Substitutions in a minibinder for a bacterial DUF86 domain-containing protein

Target, a bacterial DUF86 domain-containing protein: MARRDYRHALDDMLAALDGIAQATAGQDFDAFCRNWLLKHGVERGIEIISEASRALPDSIKALRPEIPWHQVRAIGNILRHEYHGLSAQILWNVVVDELPRLRIAIEALQAQAGDLPSDPVDTI

Starting minibinder, 63 residues: PKPIDLSLFSPEQKAAMYERFGPGPGTELIMQLVQNGPDLEELFGDDPEDQELLEVLEAVRNQ

The site lay mainly on two helical stretches of the target, His70 to His81 and Ile90 to Glu98, and on the connecting loop that carries Tyr83, Gly85, Leu86 and Ser87. It mixed nonpolar side chains, such as Ala74, Ile75 and Ile78, with polar and charged ones, such as Arg54, Gln71, Arg73 and Asn77. All structures were predicted and all binding outcomes were inferred from them; nothing was measured. Each mutant was made from the running best, initially the starting minibinder, and compared with it.

Mutant 1. The substitution p.Phe21His replaced a ring in binder helix 1 that lay against target His70, Gln71 and Ala74, at a residue with a backbone hydrogen bond to Gln71. When it was introduced into the running best, predicted binding was weakened. The mutant could not be placed reliably on the target. Histidine was probably too polar for this patch.

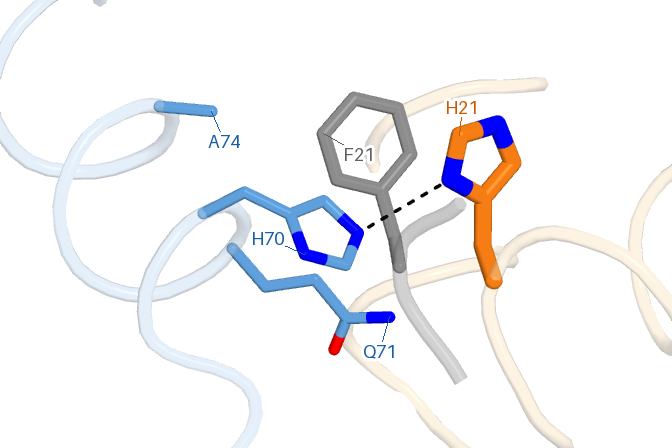
The substitution p.Phe21His is shown with the old side chain in gray, the new one in orange, and target His70, Gln71 and Ala74 in blue. Only one of the repeated predictions is pictured each time, with dashes for its possible hydrogen bonds; the text goes by what most predictions agree on, which may be fewer bonds.

Mutant 2. In binder helix 2, p.Ile30Ala shortened a side chain that rested on target Gln71, Ala74 and Ile75. The computed binding verdict was unfavorable. No dependable bound arrangement emerged, but a lone methyl group would probably leave empty much of the space that isoleucine had filled against the target helix.

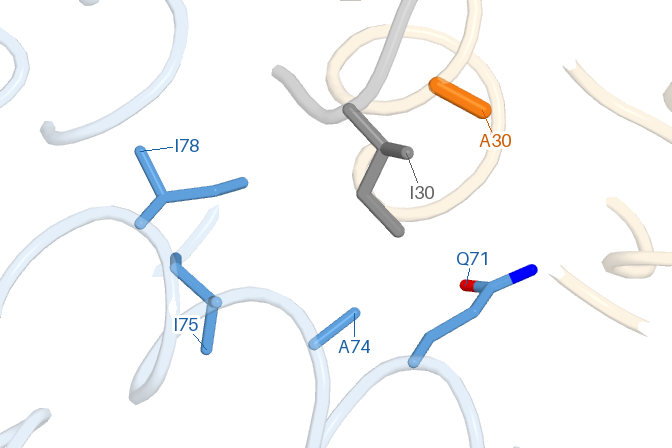
Binder p.Ile30Ala is shown beside target Gln71, Ala74, Ile75 and Ile78.

Mutant 3. The substitution p.Asp50Glu lengthened an acidic side chain in binder helix 4 that formed a salt bridge with target Arg73 and a hydrogen bond with Asn77. Compared with the running best, it produced looser predicted binding. The new contacts were uncertain. Since the charge was conserved, the extra methylene may have carried the carboxylate out of register with its partners.

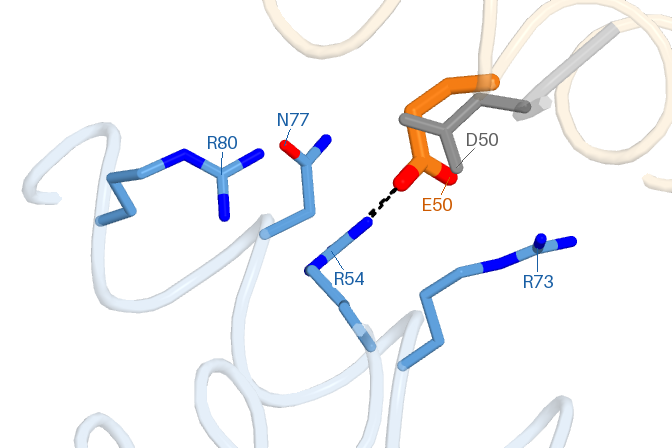
Binder p.Asp50Glu is shown with target Arg54, Arg73, Asn77 and Arg80.

Mutant 4. With p.Phe21Asn, a small amide took the place of the binder ring that contacted target His70, Gln71 and Ala74. The substitution was predicted to be unfavorable for binding. The model did not settle on a trustworthy complex. As with histidine, the likely cost was the exchange of nonpolar surface for polar groups, which are harder to remove from water.

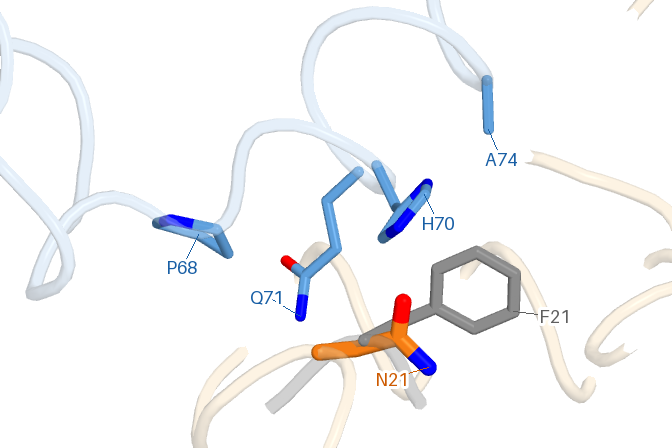
Binder p.Phe21Asn appears next to target Pro68, His70, Gln71 and Ala74.

Mutant 5. In binder helix 3, p.Leu43Phe enlarged a residue that leaned on target His81. Its modelled effect on binding, judged against the running best, was an improvement, and it was carried forward. Phe43 contacted target Ile78, His81 and Tyr83 and made a backbone hydrogen bond to Asn77. Elsewhere, binder Leu29 reached target Ile78, binder Gln32 met target Ile90, and binder Glu42 gained a backbone hydrogen bond to target His81. The broad ring probably filled this partly aromatic corner better than leucine and helped seat its neighbors.

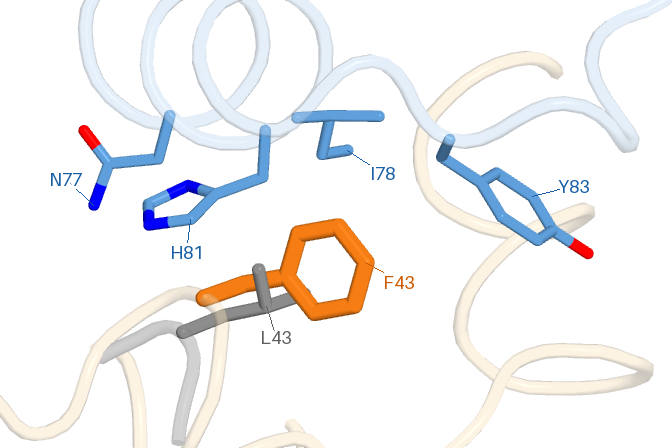
Binder p.Leu43Phe is drawn with target Asn77, Ile78, His81 and Tyr83.

Mutant 6. The substitution p.Leu33Asp put a carboxylate in binder helix 2, where leucine had nestled against target Ile78 and Tyr83. Once it was in the sequence, expected affinity was far lower. No credible binding mode was found. Burying a charge against these largely nonpolar side chains would probably cost it its hydration and offer little in return.

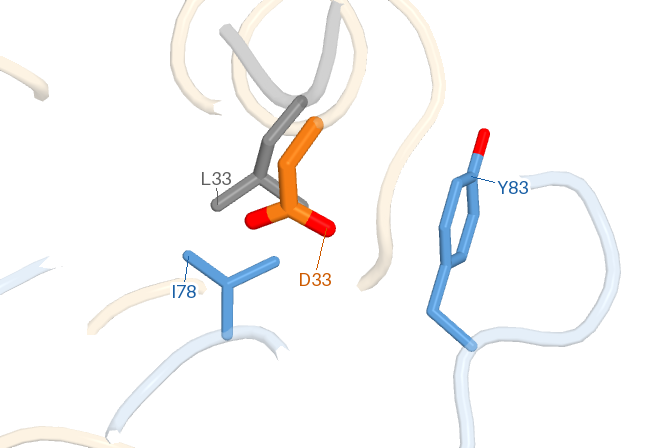
Binder p.Leu33Asp is shown beside target Ile78 and Tyr83.

Mutant 7. In the loop near the binder's N terminus, p.Ile4Arg replaced a residue that touched target Ser87 and Ile90 in the running best. When it was introduced, predicted binding was left essentially unchanged, and it was not kept. Arg4 made no consistent contact with the target. This suggested that isoleucine had contributed little, and that the charged side chain could remain in solvent.

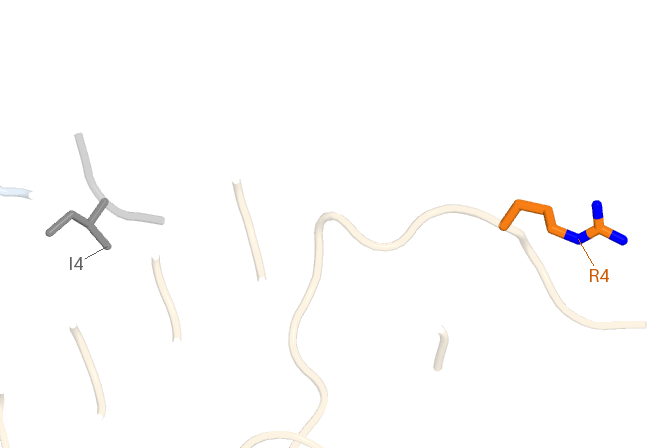
Binder p.Ile4Arg is shown with the old binder laid onto the new pose and no target residue close enough to draw.

Mutant 8. The substitution p.Phe43Trp widened the binder ring that sat against target Ile78, His81 and Tyr83. The computed binding verdict was unfavorable. Trp43 kept those contacts and the backbone hydrogen bond to target Asn77, but binder Leu33 came away from target Tyr83, and binder Glu42 lost its backbone hydrogen bond to target His81. The indole seemed too bulky to fit without disturbing nearby interactions.

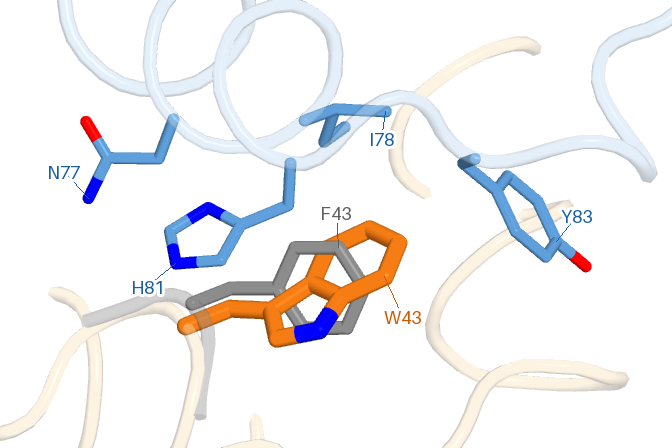
Binder p.Phe43Trp appears with target Asn77, Ile78, His81 and Tyr83.

Mutant 9. Early in binder helix 2, p.Pro25Val removed a ring that fitted against target Asn93, Val94 and Glu98. Compared with the running best, it produced much looser modelled binding. The mutant's placement was unreliable. Valine is also small and nonpolar, so the loss may have reflected proline's constrained backbone, which could position binder Gly26 for its backbone hydrogen bond to target Glu98.

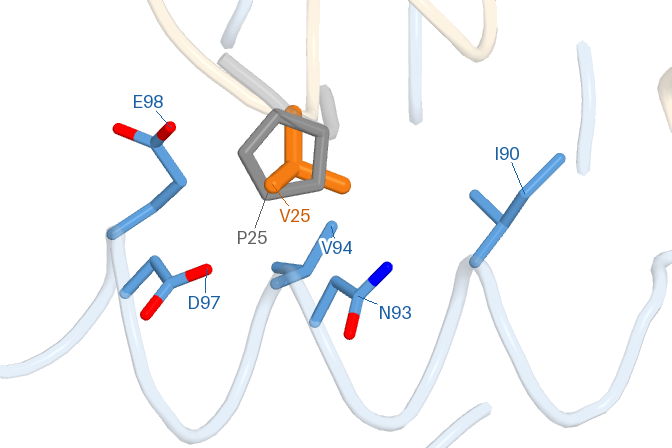
Binder p.Pro25Val is drawn with target Ile90, Asn93, Val94, Asp97 and Glu98.

Mutant 10. With p.Phe21Leu, an aliphatic side chain replaced the binder ring, which at this stage contacted target His70 and Gln71. The substitution was predicted to be neutral for binding, so Phe21 stayed. Leu21 preserved that packing and the backbone hydrogen bond to Gln71, while binder Arg20 gained a hydrogen bond to target His70. Set beside histidine and asparagine, leucine suggested that the position needed nonpolar bulk but not necessarily an aromatic ring.

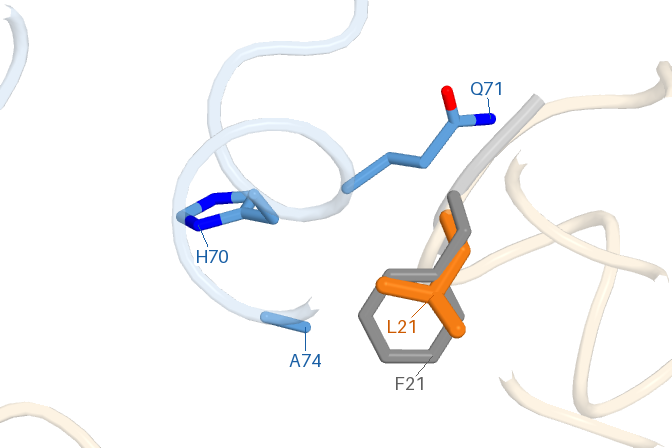
Binder p.Phe21Leu is shown next to target His70, Gln71 and Ala74.

Mutant 11. The substitution p.Asp50Glu was made again, now in the Phe43 background, where the binder's aspartate formed salt bridges with target Arg54 and Arg73 and a hydrogen bond with Asn77. Its computed effect on binding, judged against the running best, was a reduction. Glu50 merely rested against target Arg73, without those polar bonds, although binder Pro1 picked up a contact with target Asn93. This supported the inference that the carboxylate's reach mattered, beyond its charge.

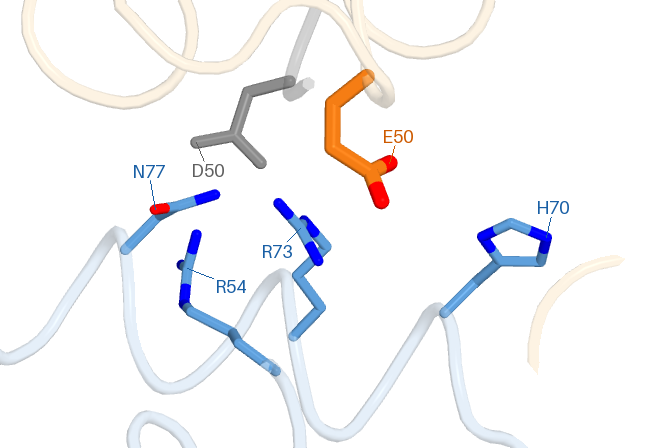
Binder p.Asp50Glu appears with target Arg54, His70, Arg73 and Asn77.

Mutant 12. In binder helix 2, p.Leu29His placed an imidazole where leucine had lain among target Ile78, Leu86 and Ile90. Once it was in the sequence, predicted affinity was much lower. The complex could not be modelled with confidence. Those aliphatic side chains offered no hydrogen-bonding partners, which probably made histidine's ring nitrogens costly to bury.

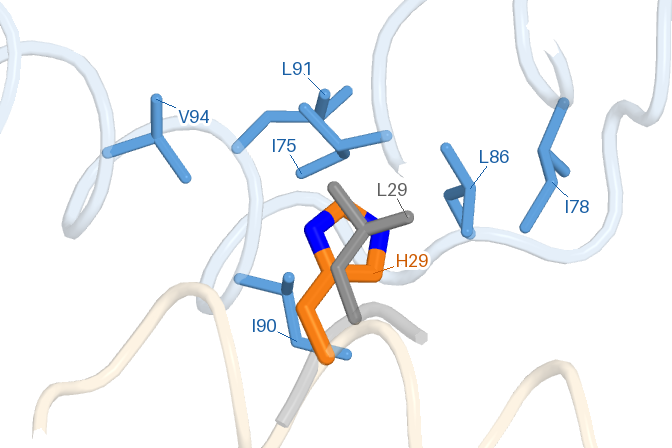
Binder p.Leu29His is drawn with target Ile75, Ile78, Leu86, Ile90, Leu91 and Val94.

Mutant 13. The substitution p.Pro38Ile altered the loop between binder helices 2 and 3, where proline touched target Tyr83. When it was introduced into the running best, modelled binding was greatly weakened. There was no reliable structure from which to read new contacts. Proline may have both shaped the loop and offered a compact face to the tyrosine, roles that a branched side chain would fill poorly.

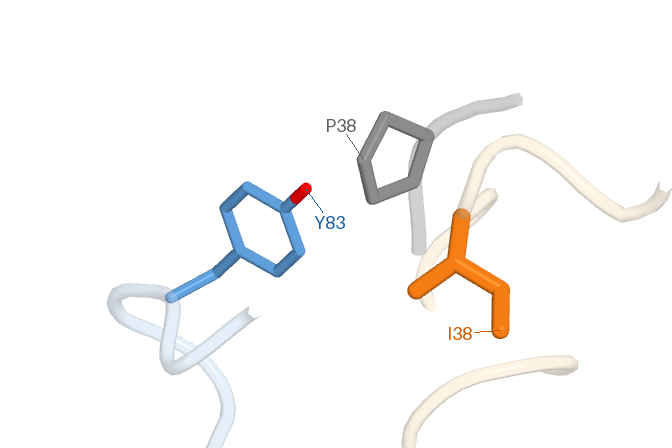
Binder p.Pro38Ile is shown beside target Tyr83.

Mutant 14. In binder helix 3, p.Phe44Tyr added a hydroxyl to a ring that pressed against target Ala74 and Asn77. The predicted binding verdict was strongly unfavorable. How the mutant would sit on the target remained unresolved. So large a cost from so small an addition suggested that the ring tip was enclosed, lacking either room or a partner for the hydroxyl.

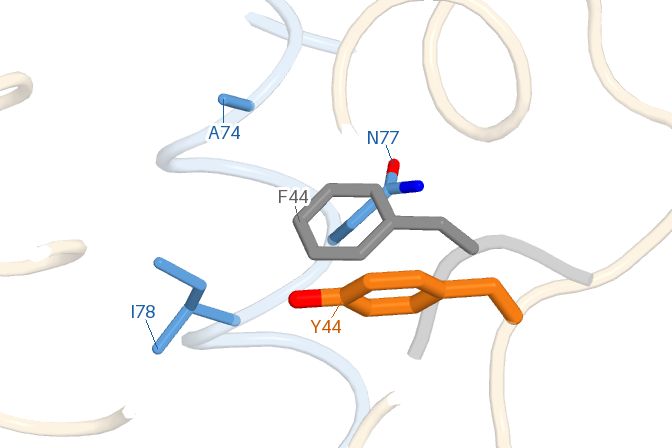
Binder p.Phe44Tyr is laid onto the earlier design's pose, with target Ala74, Asn77 and Ile78.

Mutant 15. With p.Arg20Met, an uncharged side chain replaced an arginine in binder helix 1 that only grazed target His70. Compared with the running best, it produced far tighter predicted binding and was carried forward. Met20 packed against His70, while binder Ile4 and Gln32 eased away from target Ile90. A flexible, nonpolar thioether probably suited the histidine ring better than a positive charge did, though the contacts alone did not explain the size of the gain.

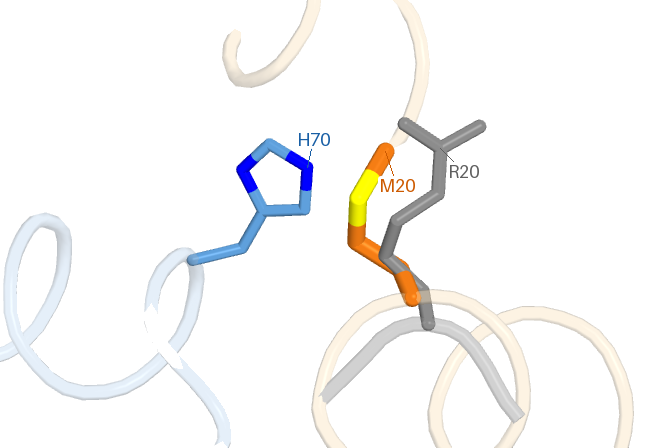
Binder p.Arg20Met appears next to target His70.

Mutant 16. The substitution p.Ile4Phe put an aromatic ring in the binder's N-terminal loop, where isoleucine by now made only glancing contact with target Ile90. It was computed to be favorable for binding and was kept. Phe4 settled against Ile90. Its longer nonpolar side chain probably spanned a gap that isoleucine had scarcely crossed, adding packing that arginine had not supplied.

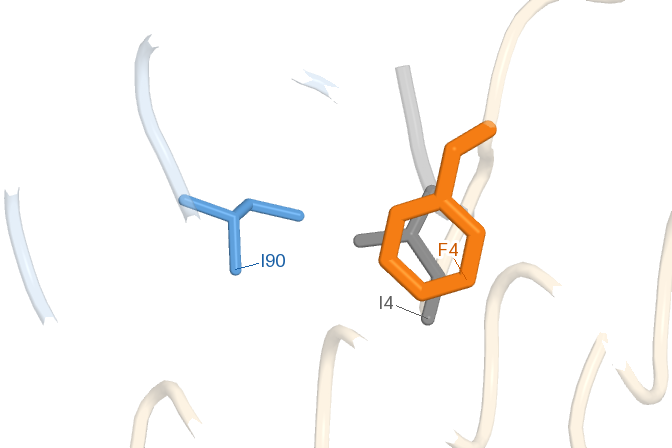
Binder p.Ile4Phe is shown with target Ile90.

The best design overall combined p.Ile4Phe, p.Arg20Met and p.Leu43Phe. It was predicted to bind far better than the starting minibinder, and its interface was modelled with confidence.

Final sequence: PKPFDLSLFSPEQKAAMYEMFGPGPGTELIMQLVQNGPDLEEFFGDDPEDQELLEVLEAVRNQ

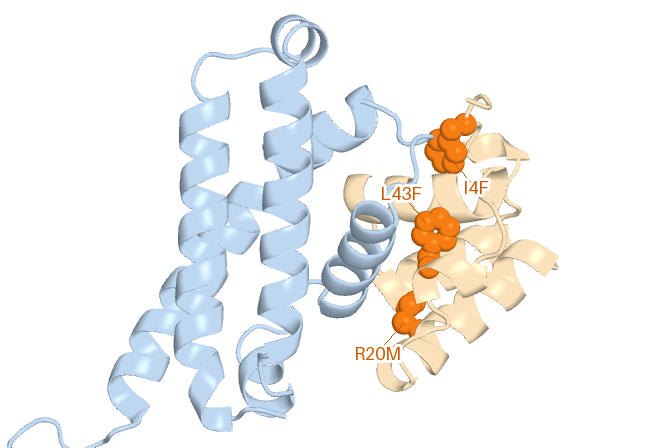
The whole final complex is shown with the target in pale blue, the binder in pale orange, and the side chains from p.Ile4Phe, p.Arg20Met and p.Leu43Phe as orange spheres.

Taken together, the predictions favored a closely fitted nonpolar center, with binder Leu29, Ile30 and Leu33 covering the target surface around Ala74, Ile75, Ile78 and Leu86. Beside it, phenylalanine suited binder position 43 better than leucine or tryptophan, and position 44 far better than tyrosine. Near target His70, the models preferred methionine at binder position 20 and either phenylalanine or leucine at 21, while phenylalanine at 4 extended the packing at target Ile90. They also favored keeping binder Pro25 and Pro38, and the short carboxylate of Asp50 facing target Arg73 and Asn77. Binder Asp47 and Glu49 also paired with target Arg73, and binder Gly26, Thr27 and Gln32 supplied hydrogen bonds, but these positions were not varied.

The predictions argued against polar or charged side chains at binder positions 21, 29 and 33, against trimming position 30 to alanine, and against exchanging either interface proline for a branched residue. Even conservative enlargements, to tryptophan at 43, tyrosine at 44 or glutamate at 50, were disfavored.